The most distinctive residue of this site was a glutamate on a surface helix, flanked along the same helix by further acids. The target was a thioredoxin family protein from Enterococcus, and the binder was a nanobody. None of the binders described here was made or assayed; structures and binding effects alike were computed.

Target sequence: MLSEKTDLENTEAFNKESVKDLRKLSTKDINGKDFTSKDFEKYDLTMVNVFATWCTACVKEIPDLVEVQNEMKSKGVNIVGVVTDPVDDNGENKEAIEKSKLIHEKTKASYPFLMPDKTNFNGRLNGIQAMPETFFVDSNGETKVVLDKAIRICMECIGIG
Starting nanobody: QVQLVESGGGLVQAGGSLRLSCAVSGRIRSFMDLGWFRQAPGKEREFVATIRWGSGGTLYADSVKGRFTISRDTAKNMVFLQMNSLKIEDTALYYCAVGVLFFGPGEPRPEDVDYWGQGTQVTVSS

Folding the sequences together gives this model.
Amino acid sequence: MLSEKTDLENTEAFNKESVKDLRKLSTKDINGKDFTSKDFEKYDLTMVNVFATWCTACVKEIPDLVEVQNEMKSKGVNIVGVVTDPVDDNGENKEAIEKSKLIHEKTKASYPFLMPDKTNFNGRLNGIQAMPETFFVDSNGETKVVLDKAIRICMECIGIG
Amino acid sequence: QVQLVESGGGLVQAGGSLRLSCAVSGRIRSFMDLGWFRQAPGKEREFVATIRWGSGGTLYADSVKGRFTISRDTAKNMVFLQMNSLKIEDTALYYCAVGVLFFGPGEPRPEDVDYWGQGTQVTVSS
């Protein structure tokens, strides 16, 4: 169930019991490589960074995310990007795909840029209010609304410079 | 870890302006969301405004849109809340907050906050 910034669909802040899980995710990255829910199983937590190629501020975050990936992967926290404009209402946008590949190369991203699948990640990508957006997915493919203690400890580590 | 210290609260007449500051210490990453929550007497803590540290993108609660402006100074590690056209209803303890989940479906909630400041009191008199 997609959640928008309206109180009509939610009597609590973000407690829509239709939590958008990704247990059956099957998508591809910008190079055509498969990414499925099994790829979440490799880590305790996956940070999903949602962006678009036209979002200059989003692209500027990527080098910082690469540093985070290098620091956290051994601690069971992975990062993936989701670049949204390669897939629109008319299908694949070849220009956006090529721009995504250039961004990936120039930022030296160590993690894949995934494309939306036909379900728009079980609706999780619908209703995005602003970019960039970040959410977390656990090893079971469930989106996390609240970070647990172990994940908060890892986030504190990356906040200590 | 991140530490947050608010300042700039005080007493102001309705219709007036006030600027809150939040000094952020520790390592701030581009994907962190900085913001303000407030708690009026007898009420729950509620979201006010947020800014994504790296992008500078902002999100506001409906009750403050057009009156409040959030900004940040990355060189000084500061977050600011400019509050204009203040109303008696804006009287509250204002908290600086940081997390990574403030941009998403629905308004940010207190449980989305990873670190809180101590709060600074804003009192709006008639």
């Amino acid at each position: 169930m997609l959640s928008e910034k309206t109180d009509l669909e939610n009597t609590e802040a973000f407690n829509k019991e239709s939590v958008k899980d990704l247990r059956k995710l099957s998508t591809k990255d910008i190079n055509g490589k498969d990414f499925t829910s099994k790829d979440f199983e490799k880590y305790d937590l996956t940070m999903v960074n949602v962006f678009a190629t036209w979002c200059t501020a989003c692209v500027k975050e990527i080098p910082d995310l690469v540093e985070v990936q290098n620091e956290m992967k051994s601690k069971g926290v992975n990062i993936v990007g989701v670049v949204t404009d390669p897939v629109d209402d008319n299908g694949e946008n070849k220009e956006a795909i090529e721009k995504s590949k250039l961004i990936h190369e120039k930022t030296k991203a160590s993690y894949p840029f995934l494309m939306p699948d036909k379900t728009n990640f079980n609706g999780r990508l619908n209703g995005i209010q602003a970019m960039p957006e970040t959410f977390f997915v656990d090893s079971n493919g469930e989106t996390k609304v609240v970070l647990d203690k172990a994940i908060r400890i890892c986030m504190e580590c990356i906040g200590i410079g | 870890q991140v530490q947050l210290v608010e300042s700039g609260g005080g007493l102001v007449q309705a219709g007036g302006s006030l600027r809150l500051s939040c000094a952020v210490s520790g390592r701030i990453r581009s994907f962190m969301d900085l913001g303000w929550f407030r708690q009026a007497p007898g009420k729950e803590r509620e979201f006010v405004a947020t800014i994504r540290w790296g992008s500078g993108g902002t999100l506001y609660a409906d009750s403050v849109k057009g009156r409040f402006t959030i900004s940040r100074d990355t060189a000084k590690n500061m977050v600011f809340l400019q509050m204009n056209s203040l109303k008696i209803e804006d009287t509250a303890l204002y908290y600086c907050a940081v997390g990574v989940l403030f941009f998403g479906p629905g308004e940010p909630r207190p449980e989305d906050v990873d670190y809180w400041g101590q709060g600074t009191q804003v009192t709006v008199s008639s």

Residues were numbered sequentially along each chain, not by an antibody scheme. The glutamate was E67, and with E61, D64 and E71 it gave the target a strongly negative face. In the starting model, R27 and R29 of the binder's CDR1 formed salt bridges there, and R52 of CDR2 paired with E61. Beside the acids lay a greasy surface: F31 of CDR1 sat against M47, L65, V68 and I158, while V100 and L101 of CDR3 lay on F136. This design served as the first lead, and each mutant was compared with the current lead.

## Mutant 1: G106R

G106R, binder against the target: a predicted regression from the current lead. G106 sat in CDR3, only loosely near the target's A13 and Q129. The arginine could not be placed with confidence, so its new contacts were unknown. Its bulk, where glycine had no side chain, may have been hard to accommodate. The lead was unchanged.

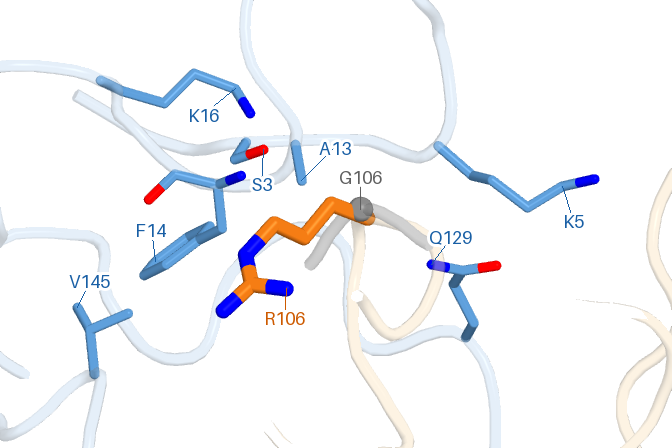
Close-up of G106R laid onto the earlier design's pose, with the old side chain gray, the new one orange and target residues including A13, K16 and Q129 blue. Throughout, dashed lines are the polar contacts of just the one model drawn; some don't hold up in repeat predictions, and the text doesn't count them.

## Mutant 2: L101Y and G104I

Against the target, the mutant carrying L101Y and G104I was predicted to perform far worse than the current lead. Both mutations lay in CDR3. L101 had rested on F136, and the backbone of G104 had hydrogen-bonded to Q129. Neither replacement had a reliable modelled position. Tyrosine's polar hydroxyl may have suited the greasy surface at F136 poorly, but the pair could not be separated. Both mutations were dropped.

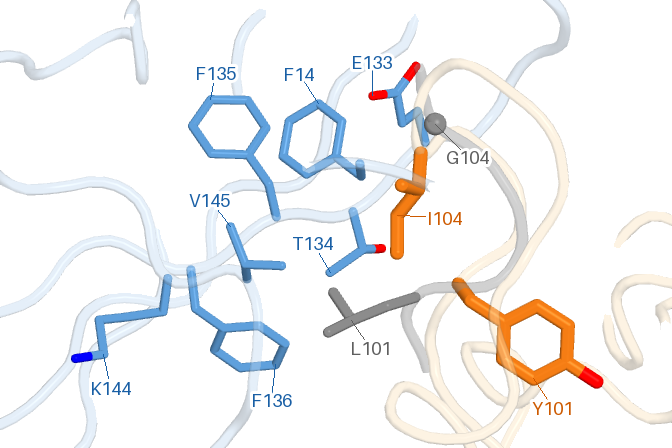
Close-up of L101Y and G104I laid onto the earlier design's pose, near target residues E133, T134, F136 and K144.

## Mutant 3: R29P and G106S

Introduced into the current lead, R29P and G106S together produced a large predicted loss in binding to the target. In CDR1, R29 had formed salt bridges with D64, E67 and E71, and its side chain had hydrogen-bonded to the backbone of D64. G106 had made only slight contact with A13 and Q129. The new contacts were uncertain, but proline carries no charge to offer the acids, a likely part of the loss. The share due to G106S stayed unknown, and neither mutation was kept.

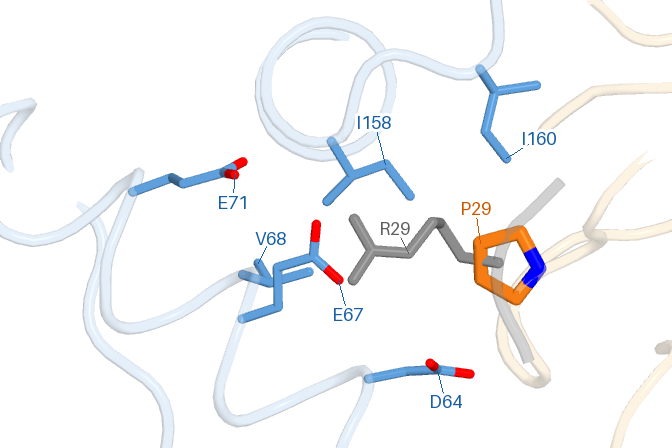
Close-up of R29P, with target residues D64, E67, V68 and E71 drawn.

## Mutant 4: S55R

The binder with S55R was a far weaker predicted hit than the current lead. S55, in CDR2, had sat against P132, a loop residue of the target. No trustworthy placement was obtained for the arginine. A long, charged side chain was probably a poor substitute for a small one beside a nonpolar proline. Serine remained in the lead.

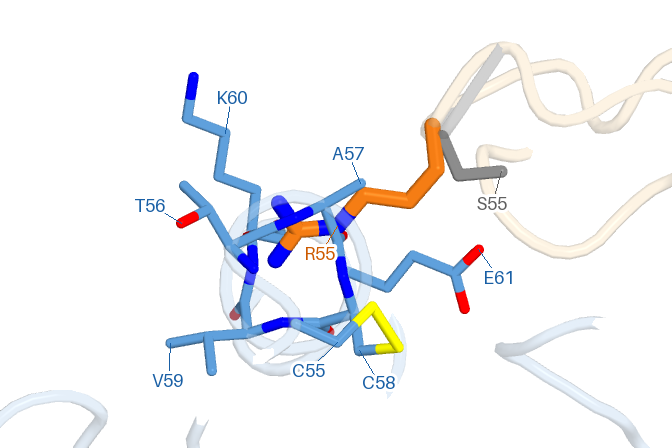
Close-up of S55R laid onto the earlier design's pose, near target residues A57, C58 and E61.

## Mutant 5: L59F

L59F was scored next, and the computed verdict was a loss. L59, at the CDR2 end of the interface, had only brushed Q129, and the phenylalanine's position was unclear. With so little contact to begin with, the interface did not explain the result. Leucine stayed.

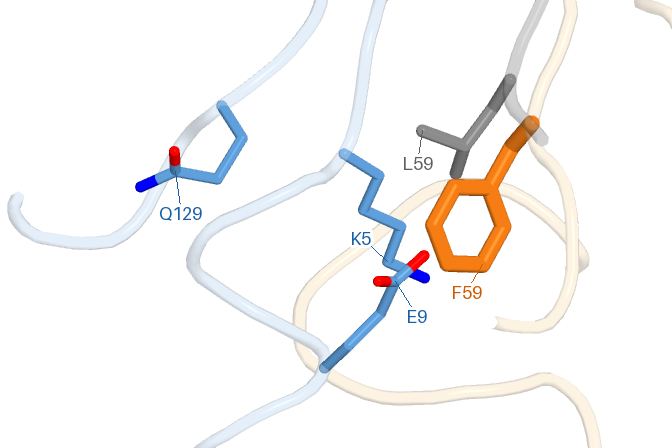
Close-up of L59F, with target residues K5, E9 and Q129 drawn.

## Mutant 6: F103A and P105F

F103A with P105F, binder against the target: a large predicted regression from the current lead. In CDR3, F103 had packed against A130 and P105 against R124. The modelled contacts of both replacements were too uncertain to read. Alanine would have given up most of the phenylalanine's contact surface, which may have contributed, but the two effects were inseparable. The lead kept F103 and P105.

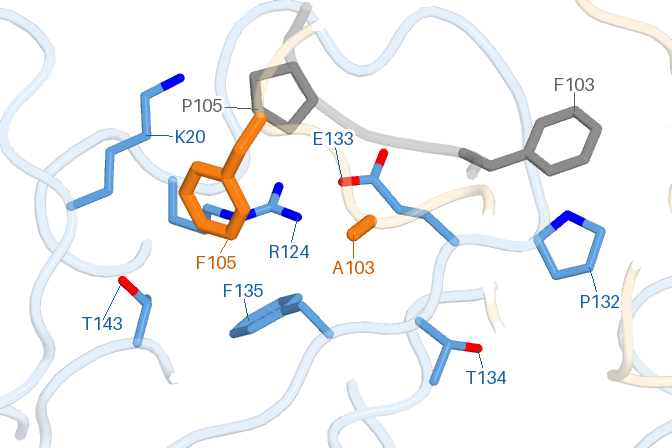
Close-up of P105F and F103A, near target residues R124, P132, E133 and T134.

## Mutant 7: V100L and F103N

Against the target, the mutant carrying V100L and F103N was predicted to perform better than the current lead. V100 had touched F136 alone; L100 touched both F136 and M155. F103 had packed on A130, whereas N103 lay against E133 and its side chain hydrogen-bonded to the backbone of T134. Elsewhere, L101 gained L147 and F31 lost I158. The larger leucine and the polar asparagine plausibly both helped, though neither was tested alone. Both mutations were carried forward.

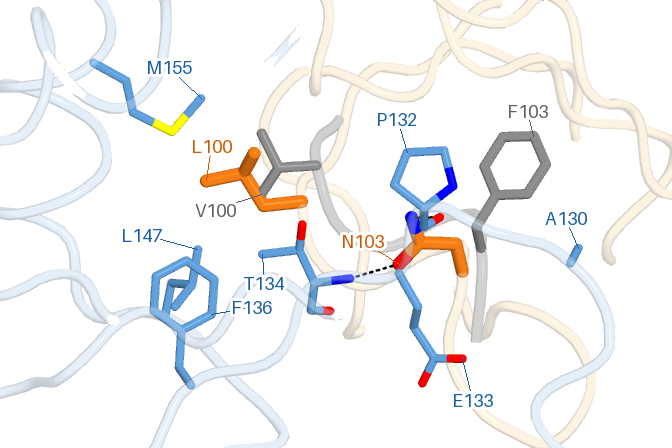
Close-up of V100L and F103N, with target residues A130, E133, T134, F136 and M155 drawn.

## Mutant 8: E107R

Introduced into the current lead, E107R produced a predicted loss in binding to the target. This CDR3 position had no lasting contact with the target either before or after the mutation. F31 regained I158, while L101 lost L147. These small exchanges did not account clearly for the result. E107 was retained.

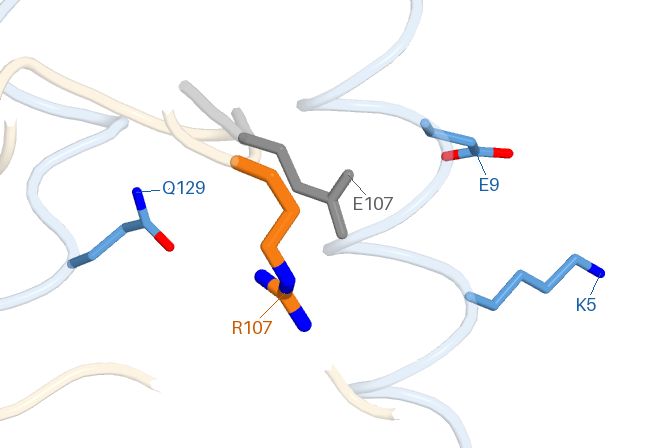
Close-up of E107R, with the nearby target residues K5, E9 and Q129 drawn.

## Mutant 9: S30P and G104K

The binder with S30P and G104K was a far weaker predicted hit than the current lead. S30, in CDR1, had hydrogen-bonded to D64 through both its backbone and its side chain. G104, in CDR3, had lightly touched R124 and E133. Neither new residue could be located with confidence. Proline lacks serine's hydroxyl, so losing the link to D64 was a plausible cause, with the lysine's part unresolved. Neither mutation entered the lead.

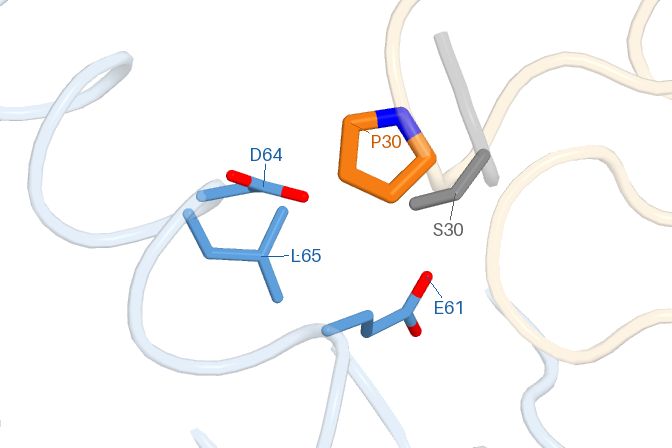
Close-up of S30P, with target residues E61, D64 and L65 drawn.

## Mutant 10: D33P

D33P was scored, and the computed verdict was a gain. Position 33, in CDR1, had no steady contact with the target as either aspartate or proline. Around it, F31 regained I158 and S55 regained P132, while R29 lost its salt bridge with D64 and N103 lost its packing on E133. This mixed exchange did not explain the gain; removing a negative charge from a binder facing an acidic site may have helped. P33 joined the lead.

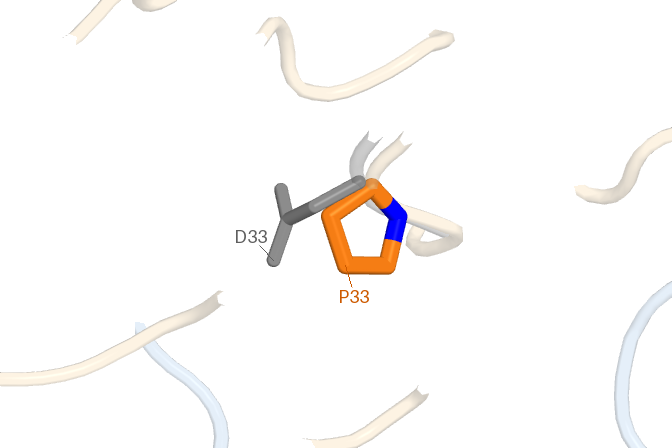
Close-up of D33P, where no target residue was close enough to be drawn.

## Mutant 11: R29K and F102R

R29K with F102R, binder against the target: a large predicted regression from the current lead. R29 now formed salt bridges with E67 and E71, and its side chain hydrogen-bonded to the backbone of I158. F102, in CDR3, had only grazed K16. The replacements had no dependable placement. Lysine keeps the positive charge but has fewer hydrogen-bonding groups than arginine, which may have mattered, although F102R could equally have contributed. R29 and F102 stayed.

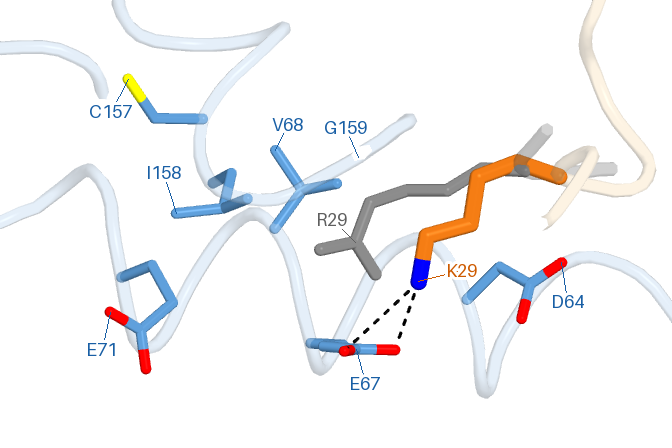
Close-up of R29K, with target residues D64, E67, E71, I158 and G159 drawn.

## Mutant 12: S55P

Against the target, the S55P mutant was predicted to perform better than the current lead. S55 had rested on P132; P55 packed instead on A57, and the whole modelled pose shifted. S30 exchanged its hydrogen bonds with D64 for one with E61, F31 exchanged D64 for T134, and L101 gained V145. Proline's nonpolar surface probably suited A57 better than a polar serine would have. P55 was carried forward.

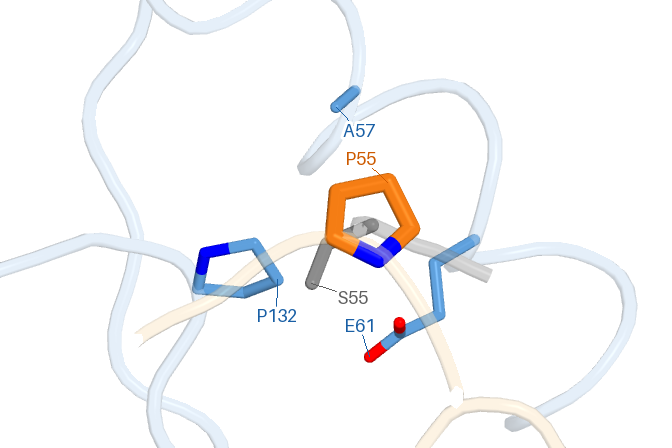
Close-up of S55P, with target residues A57, E61 and P132 drawn.

## Mutant 13: G57L

Introduced into the current lead, G57L produced a predicted loss in binding to the target. G57, in CDR2, had lightly touched A130; L57 made equally light contact with A130, M131 and P132. The pose shifted, S30 and F31 returned to D64, and the contacts of S30 with E61, F31 with T134 and L101 with L147 disappeared. The leucine's bulk may have disturbed the favored pose. Glycine was kept.

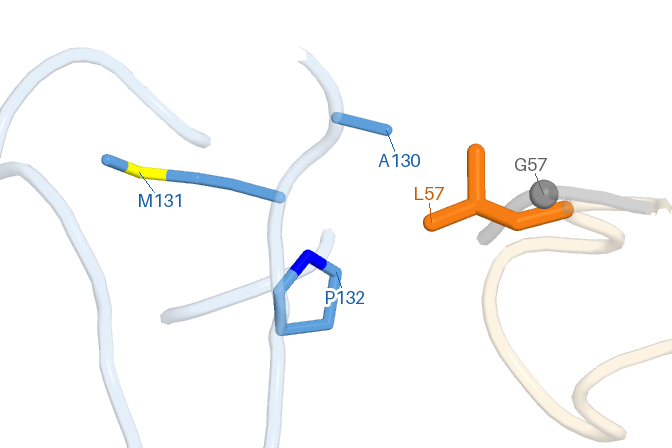
Close-up of G57L with the old binder laid onto the new pose, near target residues A130, M131 and P132.

## Mutant 14: G57L and P105Q

The binder with G57L and P105Q was a far weaker predicted hit than the current lead. L57 now packed on A130 and M131. P105 had sat against V19, T143 and K144; Q105 moved to R124, packing there and hydrogen-bonding to its backbone through the side chain. S30 again left E61 for D64, and L101 lost V145. G57L alone had given a smaller loss, so P105Q probably added to the damage, perhaps by replacing a nonpolar contact with a polar one. The lead was unchanged.

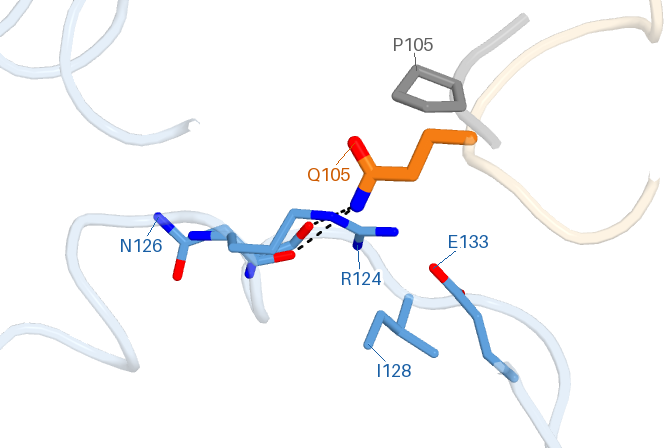
Close-up of P105Q with the old binder laid onto the new pose, near target residues R124, N126, I128 and E133.

## Mutant 15: G104I

G104I was scored alone, and the computed verdict was a loss. G104 had lightly touched T143; I104 lay just as loosely near K144 and V145. P105 lost its packing on K144, although D114 gained a salt bridge with R152. The added bulk may have displaced P105 without earning firm contact of its own. Glycine remained at 104.

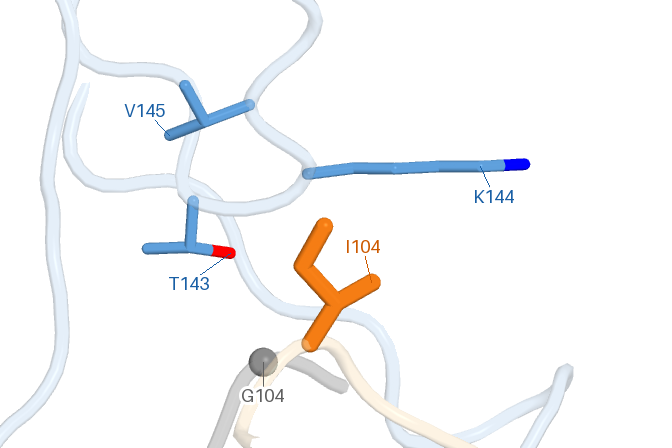
Close-up of G104I, with target residues T143, K144 and V145 drawn.

## Mutant 16: G56D

G56D, binder against the target: a large predicted regression from the current lead. G56, in CDR2, had sat loosely beside A130, M131 and P132. The aspartate had no reliable modelled position. A negative charge was probably unwelcome beside these nonpolar residues. G56 was retained.

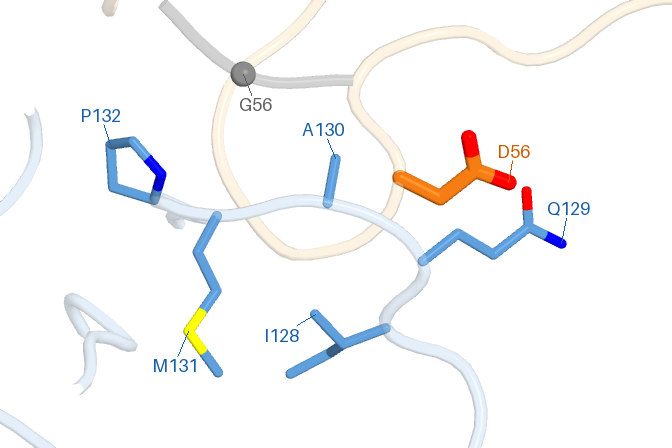
Close-up of G56D laid onto the earlier design's pose, near target residues Q129, A130, M131 and P132.

## Mutant 17: P55A

Against the target, the P55A mutant was predicted to perform worse than the current lead. P55 had packed on A57; A55 packed on P132 instead. S30 and F31 went back to D64, giving up E61 and T134, and L101 lost V145. Alanine's smaller surface may have been too little to hold the contact with A57. Proline stayed.

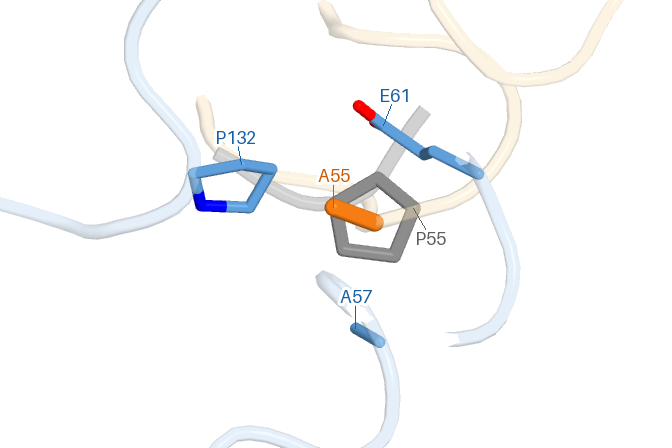
Close-up of P55A, with target residues A57, E61 and P132 drawn.

## What this target wanted from a binder

The overall best design was therefore the starting nanobody with V100L, F103N, D33P and S55P. It was predicted to bind far better than the start, though its modelled interface was only moderately confident.

Final nanobody: QVQLVESGGGLVQAGGSLRLSCAVSGRIRSFMPLGWFRQAPGKEREFVATIRWGPGGTLYADSVKGRFTISRDTAKNMVFLQMNSLKIEDTALYYCAVGLLFNGPGEPRPEDVDYWGQGTQVTVSS

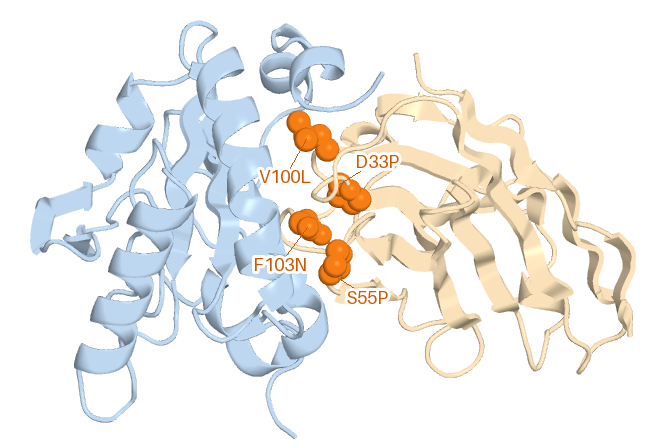
The whole final complex, with the target pale blue, the binder pale orange and the side chains that differ from the start shown as orange spheres.

The predictions favored a positive CDR1 and CDR2 against the acidic helix. Arginine looked important at 29, where proline and lysine each accompanied a large loss, though always beside a second mutation. R52, which met E61, P132 and T134, was never varied. At 30, serine could hydrogen-bond with the acids, and its only replacement, proline, fared badly in a pair.

Position 55 gave the clearest lesson: a compact, nonpolar proline was favored over serine and alanine, and arginine was strongly disfavored. Nearby, G56 and G57 were best left as glycine, without added charge or bulk.

In CDR3, the greasy patch around F136 and M155 appeared to favor leucine at 100 and 101, and the backbone of T134 offered a partner for asparagine at 103. The evidence at all three positions came from paired mutations. Proline at 105 and glycine at 104 and 106 also seemed worth keeping; isoleucine at 104 and arginine at 106 each lost ground alone. Finally, D33P, L59F and E107R showed that positions with little or no contact could still shift the prediction, for reasons the modelled interface did not reveal.